# Fitting a nanobody to the spore coat protein CotP

A polar group buried at an interface gives up its water and needs a new partner. This site on Bacillus CotP mixes charged and polar side chains with leucines and isoleucines, so a binder must cover greasy surface without stranding the polar groups beside it.

Target sequence: MDLVKMRKWLEITNEYKQNDFWTNVLKYKAPEQFFNTNTYTLVYDFYQDEEDNFIIVEMPGVYEEELTIRLLSKTQLLIKGTITPVFPAEMEVLRERYYGEIERIIQLPEATESHLLQIQLLNGLLHISYPRQVGTIAFNKGL

Starting nanobody: QVQLVESGGGLVQPGRSLRLSCAASGYSLILSSRAWYRQAPGKQRELVASILNEENIYYADSVKGRFTISRDNGKNTVYLQMNSLKPEDTAVYYCNVGGKNYWGQGTQVTVSS

A model of the two together, with the target as the first chain:
């Protein structure tokens, strides 16, 4: 266990321990997730403009036919797939890339329905978009 | 830019079947949701069916058990099999991607004796 990582975890938890968010994180996942870096984790960014939500997920070397994208709830998007080696194992001299199953559940700050999702894989990035919800922008409530 | 073309509409008697097709060109839509909407005269457009994948399929209550959505990713085409048609199913049917971004021109379905 890395003492620097543990100290940083303790500093974070002390800063936020009066927050309902931190209470939920500590109760269910936080220590294992914070200290365990051996599993492959899909990374993503989230963006918004006035009309749409956008999610960009790193997907290097993944093919469309090897991806499953499923809306588990109105706020939970499952991304699942497999990264397959390009060359046979006997040709390997050095391996730094991850190969195997990939999976992430993305929590959506704004709810959606499956029919609203537009998804495209382009240049090793998974682009996901869906329309904004009225409840996120106060002036939409008056319209 | 995505182009969507609906086909397969027509005039049929109640109880008969029709199969609508929506061919897409431009970008690959294998991962995107595909949907059918309909709009009857004097009514608002309503979602009829959608498919993201085999585990995320939606049907409006008025068409459950009668309509089936499917897709053929090799042809970049989505289908709506409409069985046991009723006069209330009379509408212009539109295919859609992403809820608001890409729409077809629509195909008329008329169910009358």
């Amino acid at each position: 266990m890395d003492l620097v990582k543990m100290r940083k975890w303790l500093e974070i938890t002390n800063e936020y321990k009066q927050n309902d968010f931190w209470t939920n994180v500590l109760k269910y996942k936080a220590p294992e997730q914070f200290f365990n870096t051996n599993t492959y984790t899909l990374v993503y960014d989230f963006y918004q403009d006035e009309e749409d939500n956008f999610i960009i997920v790193e997907m290097p070397g993944v093919y469309e036919e090897e991806l499953t994208i499923r809306l588990l709830s109105k706020t939970q998007l499952l991304i699942k797939g497999t990264i397959t080696p390009v060359f046979p194992a006997e040709m390997e001299v050095l391996r730094e890339r991850y190969y195997g199953e990939i999976e992430r559940i993305i929590q959506l700050p704004e709810a959606t329905e499956s029919h609203l999702l537009q998804i495209q894989l382009l240049n090793g990035l998974l682009h996901i978009s869906y329309p904004r919800q009225v409840g996120t922008i106060a002036f939409n409530k008056g319209l | 830019q995505v182009q969507l073309v609906e086909s397969g509409g027509g005039l049929v008697q109640p109880g008969r079947s029709l199969r609508l097709s929506c061919a897409a060109s431009g970008y690959s839509l294998i991962l995107s949701s595909r949907a059918w909407y309909r709009q009857a005269p004097g009514k608002q457009r309503e979602l009829v069916a959608s498919i993201l994948n085999e585990e995320n399929i939606y049907y409006a209550d008025s068409v459950k058990g009668r309509f089936t959505i499917s897709r053929d990713n090799g042809k970049n085409t989505v289908y709506l099999q409409m069985n046991s048609l009723k006069p209330e199913d009379t509408a212009v049917y539109y295919c859609n991607v992403g809820g608001k971004n890409y729409w077809g021109q629509g195909t008329q379905v008329t169910v009358s004796s």

All structures, and all verdicts on binding, are computed rather than measured. Residues are numbered sequentially along each chain, not by an antibody scheme. Each mutant is made from and compared with the reference, the best nanobody so far.

## L52Y and Y102F

L52Y with Y102F would impair recognition of the target. True?

True, predicted recognition is severely impaired. In the reference, binder Leu52 rests against target Ser114, and binder Tyr102 against target Gln118. The mutant cannot be placed reliably, so the added bulk at 52 and the missing hydroxyl at 102 both remain suspects.

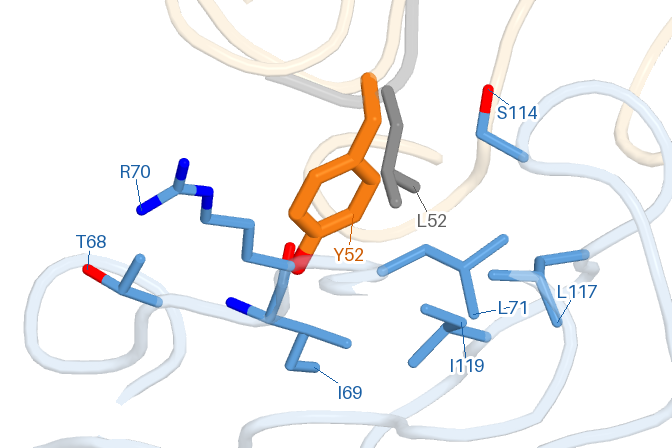
L52Y overlaid on the reference pose near target Ile69, Arg70 and Ser114, with the old side chain gray, the new one orange and target residues blue. Each close-up shows one of several predicted models, with close polar atoms joined by dashes; the description keeps to bonds found in a majority of the models.

## V97A and G99A

Do V97A and G99A reduce how well the binder holds on?

Yes, the modelled hold is much reduced. Binder Val97 only grazes target Gln118, as binder Gly99 does target His115 and Leu116. These faint contacts do not explain why the mutant lacks a dependable pose, though alanine may alter the shape of CDR3.

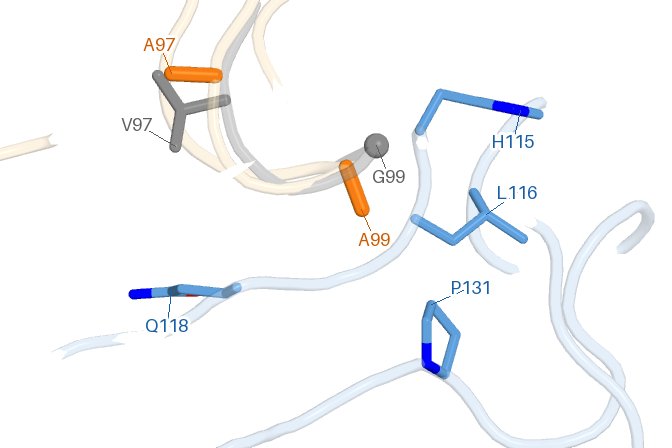
V97A and G99A beside target His115, Leu116 and Gln118.

## L31I and S50T

Is binding enhanced by L31I with S50T?

No, predicted binding is greatly diminished, and no convincing complex emerges. In the reference, binder Leu31 nestles among target Glu64, Leu67, Ile69 and Ile119, while binder Ser50 meets target His115. Both replacements branch next to the backbone, which may spoil a close fit.

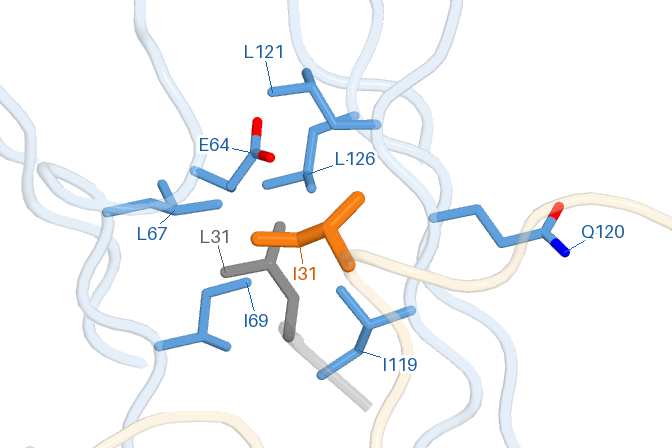
L31I among target Glu64, Leu67, Ile69 and Ile119.

## S33L and N56M

Should S33L with N56M be considered a gain-of-binding mutant?

No, it is predicted to lose binding heavily. Binder Ser33 hydrogen-bonds to the target backbone at Ser114, His115 and Leu117, and binder Asn56 does so at Leu71. The mutant's placement is uncertain, but larger, greasy side chains probably cannot serve these polar groups.

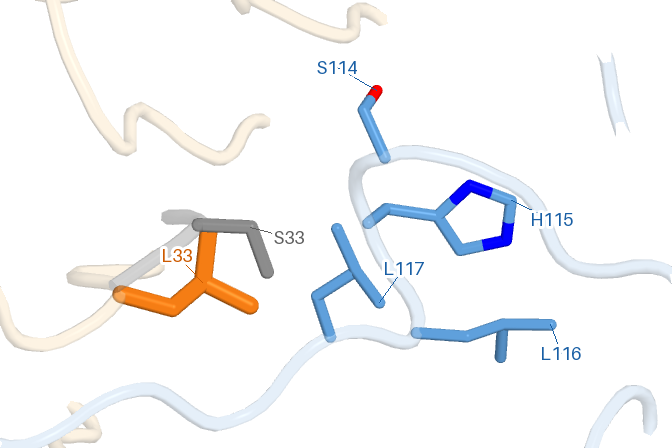
S33L beside target Ser114, His115 and Leu117.

## N53S and N56D

N53S with N56D would impair recognition. True?

Not true; predicted recognition improves, and this mutant becomes the reference. Binder Ser53 keeps asparagine's hydrogen bond to the backbone of target Ile69. Binder Asp56 retains the contacts with target Arg70 and Leu71, and now hydrogen-bonds to target Ser114, where asparagine merely packed. A carboxylate is a good acceptor, which may help.

Elsewhere, binder Gly99 gains a backbone hydrogen bond with target His115, while salt bridges from binder Glu55 to target Arg70 and binder Lys100 to target Glu51 disappear.

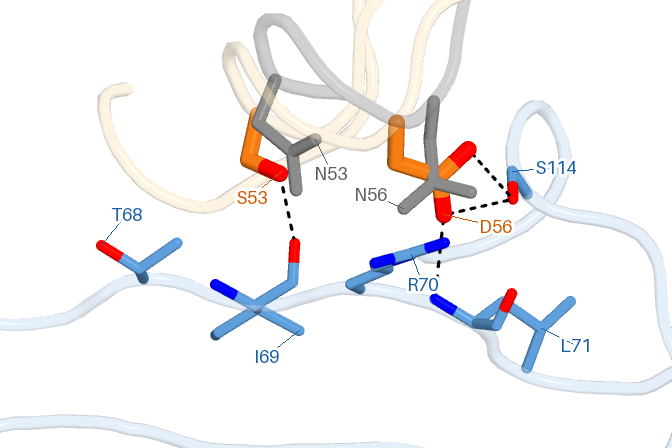
N53S and N56D near target Ile69, Arg70, Leu71 and Ser114.

## I30S and K100R

May I ask whether I30S and K100R loosen the binder's hold?

No, the computed hold becomes firmer, and both mutations are carried forward. Binder Ile30 leans on target Glu64, whereas Ser30 hydrogen-bonds to it, plausibly a better match for a charged group. Binder Lys100 pairs with target Asp52 and touches Gln118; Arg100 instead hydrogen-bonds to target Leu116 and Ser129 and lies against Pro131. Either mutation could supply the gain.

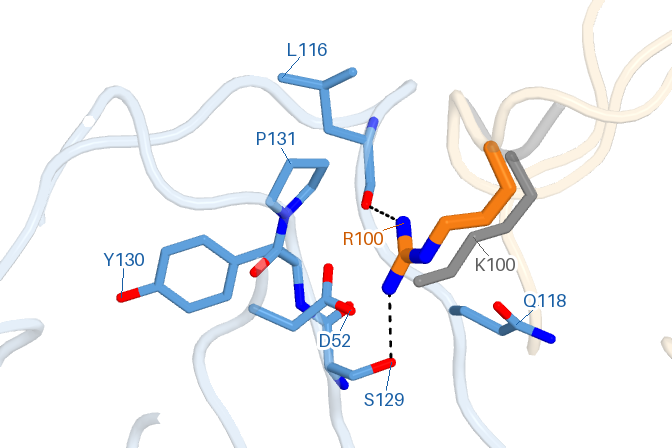
K100R among target Asp52, Leu116, Ser129 and Pro131.

## E55N and G99Y

Do E55N and G99Y enhance binding?

No, predicted binding falls sharply, leaving no trustworthy pose. Binder Glu55 hardly reaches target Thr68 and Arg70, but binder Gly99 shares a backbone hydrogen bond with target His115. Both mutants that replace this glycine fare badly, suggesting that its small size or flexibility matters.

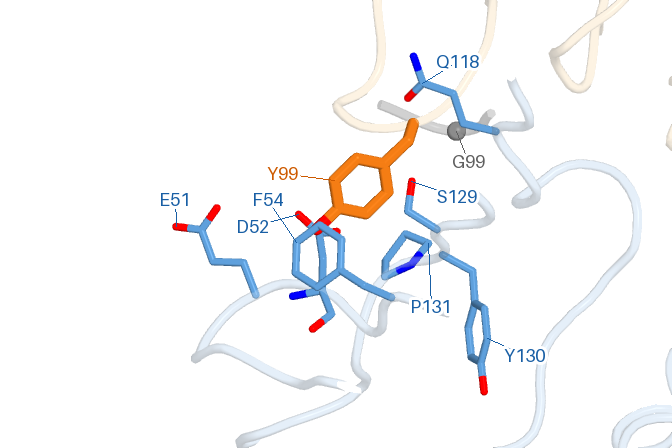
G99Y overlaid on the reference pose near target Glu51, Asp52 and Pro131.

## S33D and G98R

Does S33D with G98R count as a gain of binding?

No, a large loss is predicted, with the docking unresolved. Binder Ser33 hydrogen-bonds to the backbone of target Ser114, and binder Gly98 skims the target from His115 to Gln118. Aspartate cannot donate a hydrogen bond as serine's hydroxyl can, and arginine may not fit.

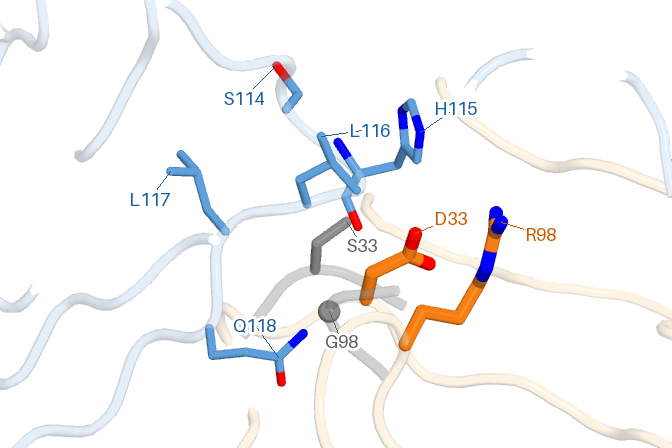
S33D and G98R along target Ser114 to Gln118.

## E55Y and D56Y

E55Y with D56Y would impair recognition. True?

True, modelled recognition suffers badly. Binder Glu55 is peripheral, but binder Asp56 engages target Arg70, Leu71 and Ser114. No reliable structure shows the tyrosines' contacts, though a ring at 56 seems unlikely to reproduce a short side chain's hydrogen bonds.

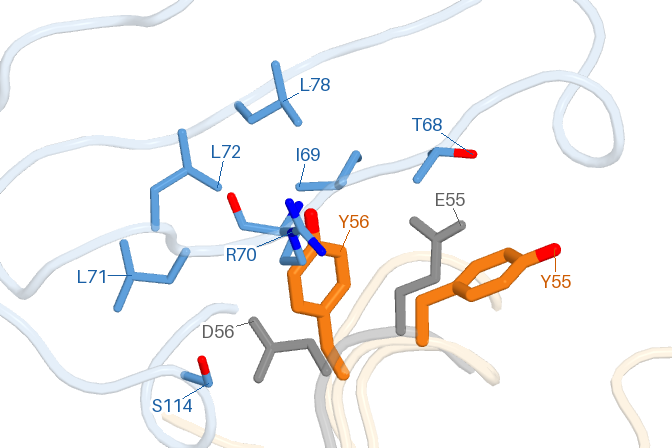
E55Y and D56Y overlaid on the reference pose near target Arg70, Leu71 and Ser114.

## S30N and S53D

Do S30N and S53D weaken the hold on the target?

No, the predicted hold is about the same, so the reference stays. Binder Asn30 hydrogen-bonds to target Glu64 as serine does. Binder Asp53 trades serine's bond to the target's Ile69 backbone for a salt bridge with its Arg70, while binder Leu52 loses packing against target Ile69 and Ser114. Gains and losses appear to cancel.

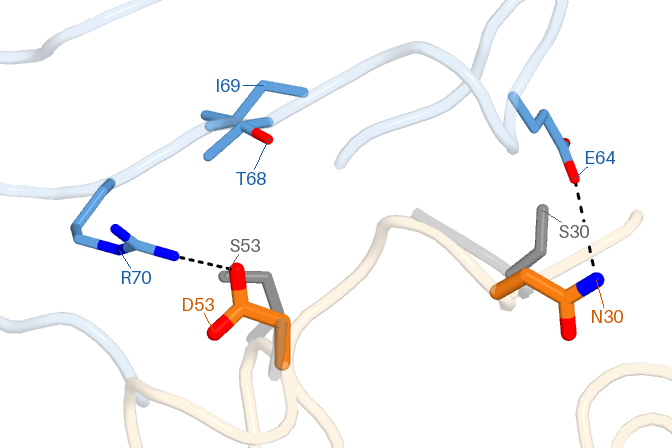
S30N and S53D with target Glu64, Ile69 and Arg70.

## D56Y and R100Q

Is binding enhanced in the D56Y and R100Q mutant?

No, computed binding is far weaker, and the pose is uncertain. The mutations put two sets of hydrogen bonds at risk: binder Asp56 with target Leu71 and Ser114, and binder Arg100 with target Leu116 and Ser129. Tyrosine at 56 again accompanies a loss, but glutamine may contribute.

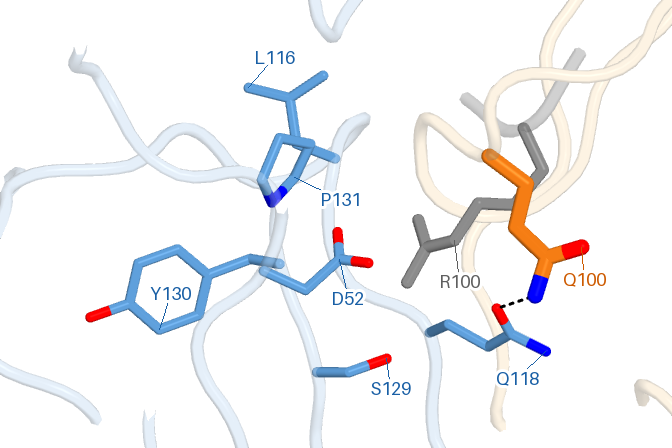
R100Q near target Leu116, Ser129 and Pro131.

## L31V and G98L

Should L31V with G98L be classed as gaining binding?

No, it loses much of its predicted binding and finds no clear placement. Valine may fall short of target Glu64, Leu67 and Ile119, which binder Leu31 reaches. Leucine in place of binder Gly98 may pose the opposite problem, crowding the target near Leu116.

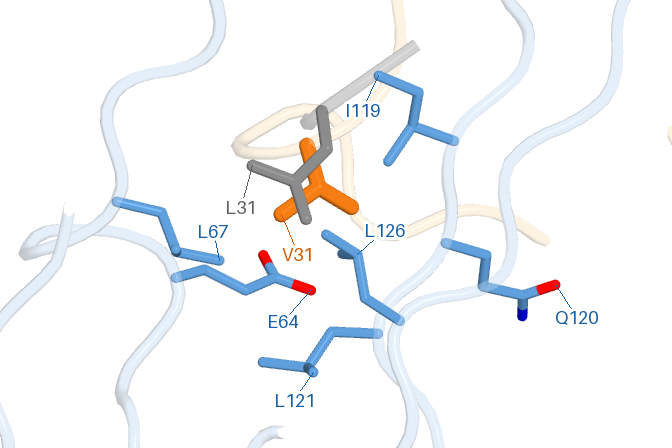
L31V overlaid on the reference pose near target Glu64, Leu67 and Ile119.

## L31Q and S32Y

L31Q with S32Y would impair recognition. True?

True, expected recognition drops steeply, and no credible complex forms. Glutamine would bring a polar amide to where binder Leu31 meets target Leu67 and Ile119. Binder Ser32 touches target Gln118 and hydrogen-bonds to the backbone of target Ile119, a close approach that tyrosine could obstruct.

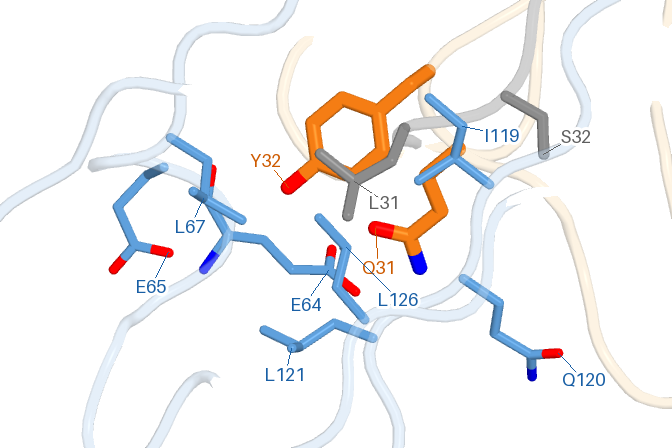
L31Q and S32Y overlaid on the reference pose near target Leu67 and Ile119.

## S32T and E54K

Might S32T and E54K reduce the binder's hold?

No, the modelled hold is essentially unaffected, and neither mutation is kept. Binder Thr32 preserves serine's contacts and adds a backbone-to-backbone hydrogen bond with target Ile119. Binder position 54 has no persistent target contact as glutamate or lysine, which probably explains why reversing its charge is tolerated.

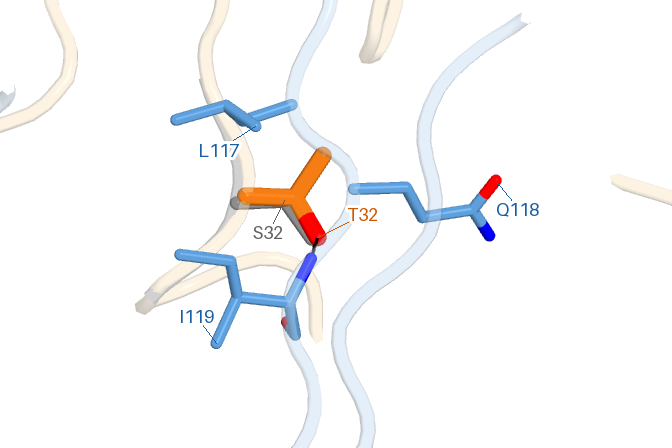
S32T beside target Leu117, Gln118 and Ile119.

## L31F and S53V

Is binding enhanced by L31F with S53V?

No, predicted binding is greatly diminished. Binder Phe31 keeps leucine's partners and also reaches target Ile69, Leu121 and Leu126, but the nanobody shifts. Binder Val53 touches target Ile119 and lacks serine's hydrogen bond to target Ile69, while binder Ser32 loses its bond to target Ile119. Extra packing apparently cannot repay the disturbed alignment.

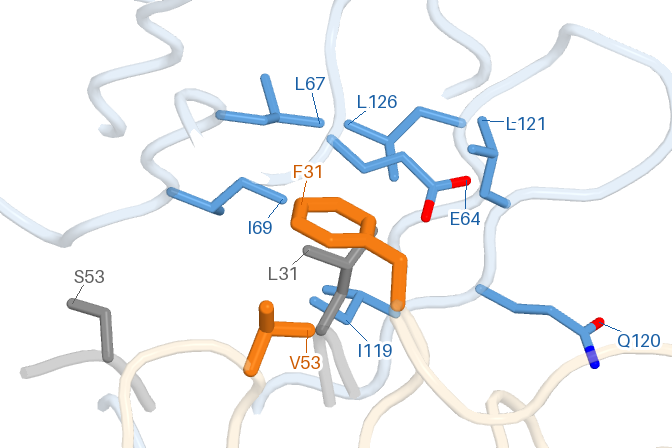
L31F and S53V with target Leu67, Ile69, Ile119 and Leu121.

## S33G and R34V

Should S33G with R34V be considered a gain-of-binding mutant?

Yes, it gains predicted binding and becomes the reference. Binder Gly33 gives up serine's contacts with target Ser114 and His115 but keeps the backbone hydrogen bond with target Leu117. Neither arginine nor valine at binder position 34 steadily touches the target.

The benefit may be indirect. Binder Tyr37 gains a hydrogen bond to target His115, binder Ser28 gains one to target Gln120, and binder Val97 settles against target Gln118, although binder Gly99 and Arg100 lose bonds to the target backbone.

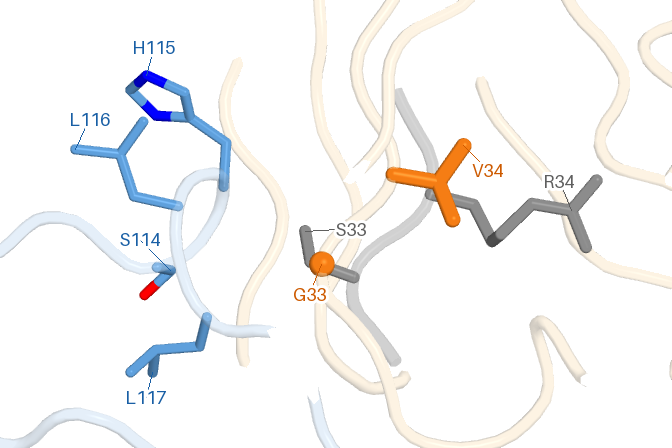
S33G and R34V near target Ser114, His115 and Leu117.

## L52T and G98M

L52T with G98M would impair recognition. True?

True, predicted recognition is far poorer, with no settled pose. Binder Leu52 now lies against target Ile69, Arg70, Ser114 and Leu117, a patch that threonine may be too short to cover. Methionine, like arginine and leucine before it, may be too bulky to replace binder Gly98.

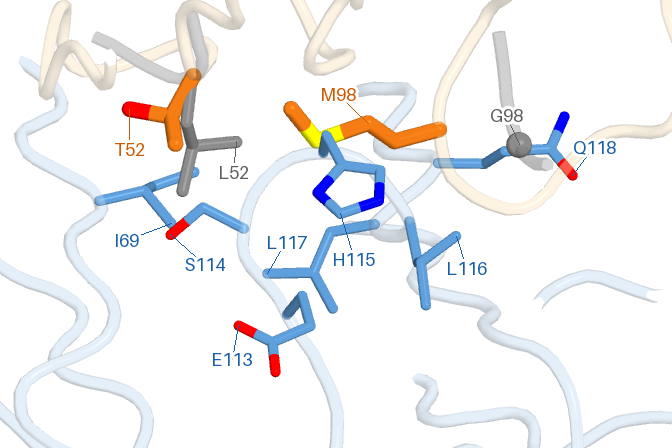
L52T and G98M overlaid on the reference pose near target Ile69, Ser114 and Leu117.

## S53N and R100K

Do S53N and R100K reduce how well the binder holds on?

Yes, restoring these starting residues reduces the predicted hold. Binder Asn53 still bonds to the backbone of target Ile69. In this reference, binder Arg100 forms salt bridges with target Glu51 and Asp52, whereas Lys100 pairs only with Asp52 and touches target Gln118. Arginine's broader charged group may suit the acidic pair, though packing lost by binder Leu52 and Asp56 could also matter.

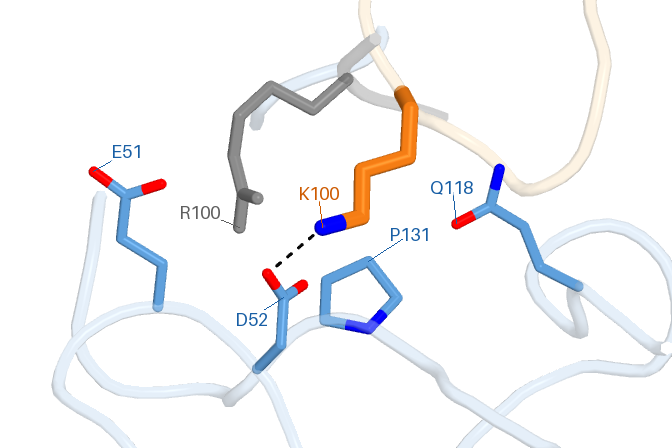
R100K near target Glu51, Asp52 and Gln118.

## What CotP asks of a binder

The best design carries I30S, S33G, R34V, N53S, N56D and K100R. It is predicted to bind far better than the start, and its interface is modelled with confidence.

Final sequence: QVQLVESGGGLVQPGRSLRLSCAASGYSLSLSGVAWYRQAPGKQRELVASILSEEDIYYADSVKGRFTISRDNGKNTVYLQMNSLKPEDTAVYYCNVGGRNYWGQGTQVTVSS

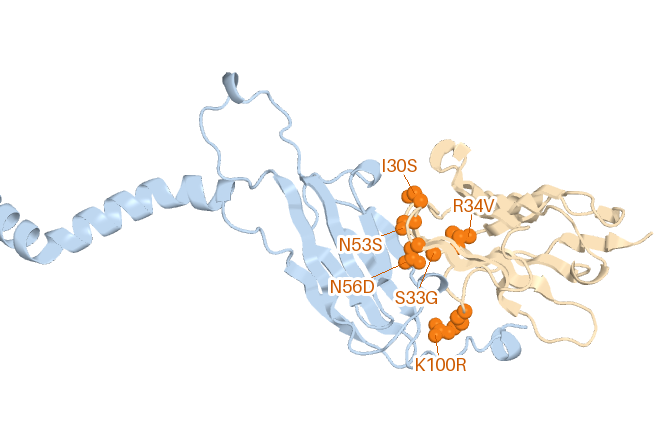
The final complex, with the target pale blue, the binder pale orange and side chains that differ from the start as orange spheres.

Because the mutations come in pairs, preferences at single positions are inferences. The predictions favor leucine at binder positions 31 and 52, the first against target Leu67 and Ile119, the second against target Ile69 and Leu117.

Around these, they favor small binder residues that hydrogen-bond to the target backbone: serine or threonine at 32, glycine at 33 (with valine at 34), serine at 53 and aspartate at 56. The target's acids appear best served by a hydrogen-bond donor at binder position 30 for Glu64, and arginine at binder position 100 for Glu51 and Asp52.

The predictions argue against reshaping either leucine, replacing binder Gly98 or Gly99, or adding bulk at binder positions 32, 33 and 56. Close alignment with the target's backbone seems to count for more here than extra hydrophobic contact.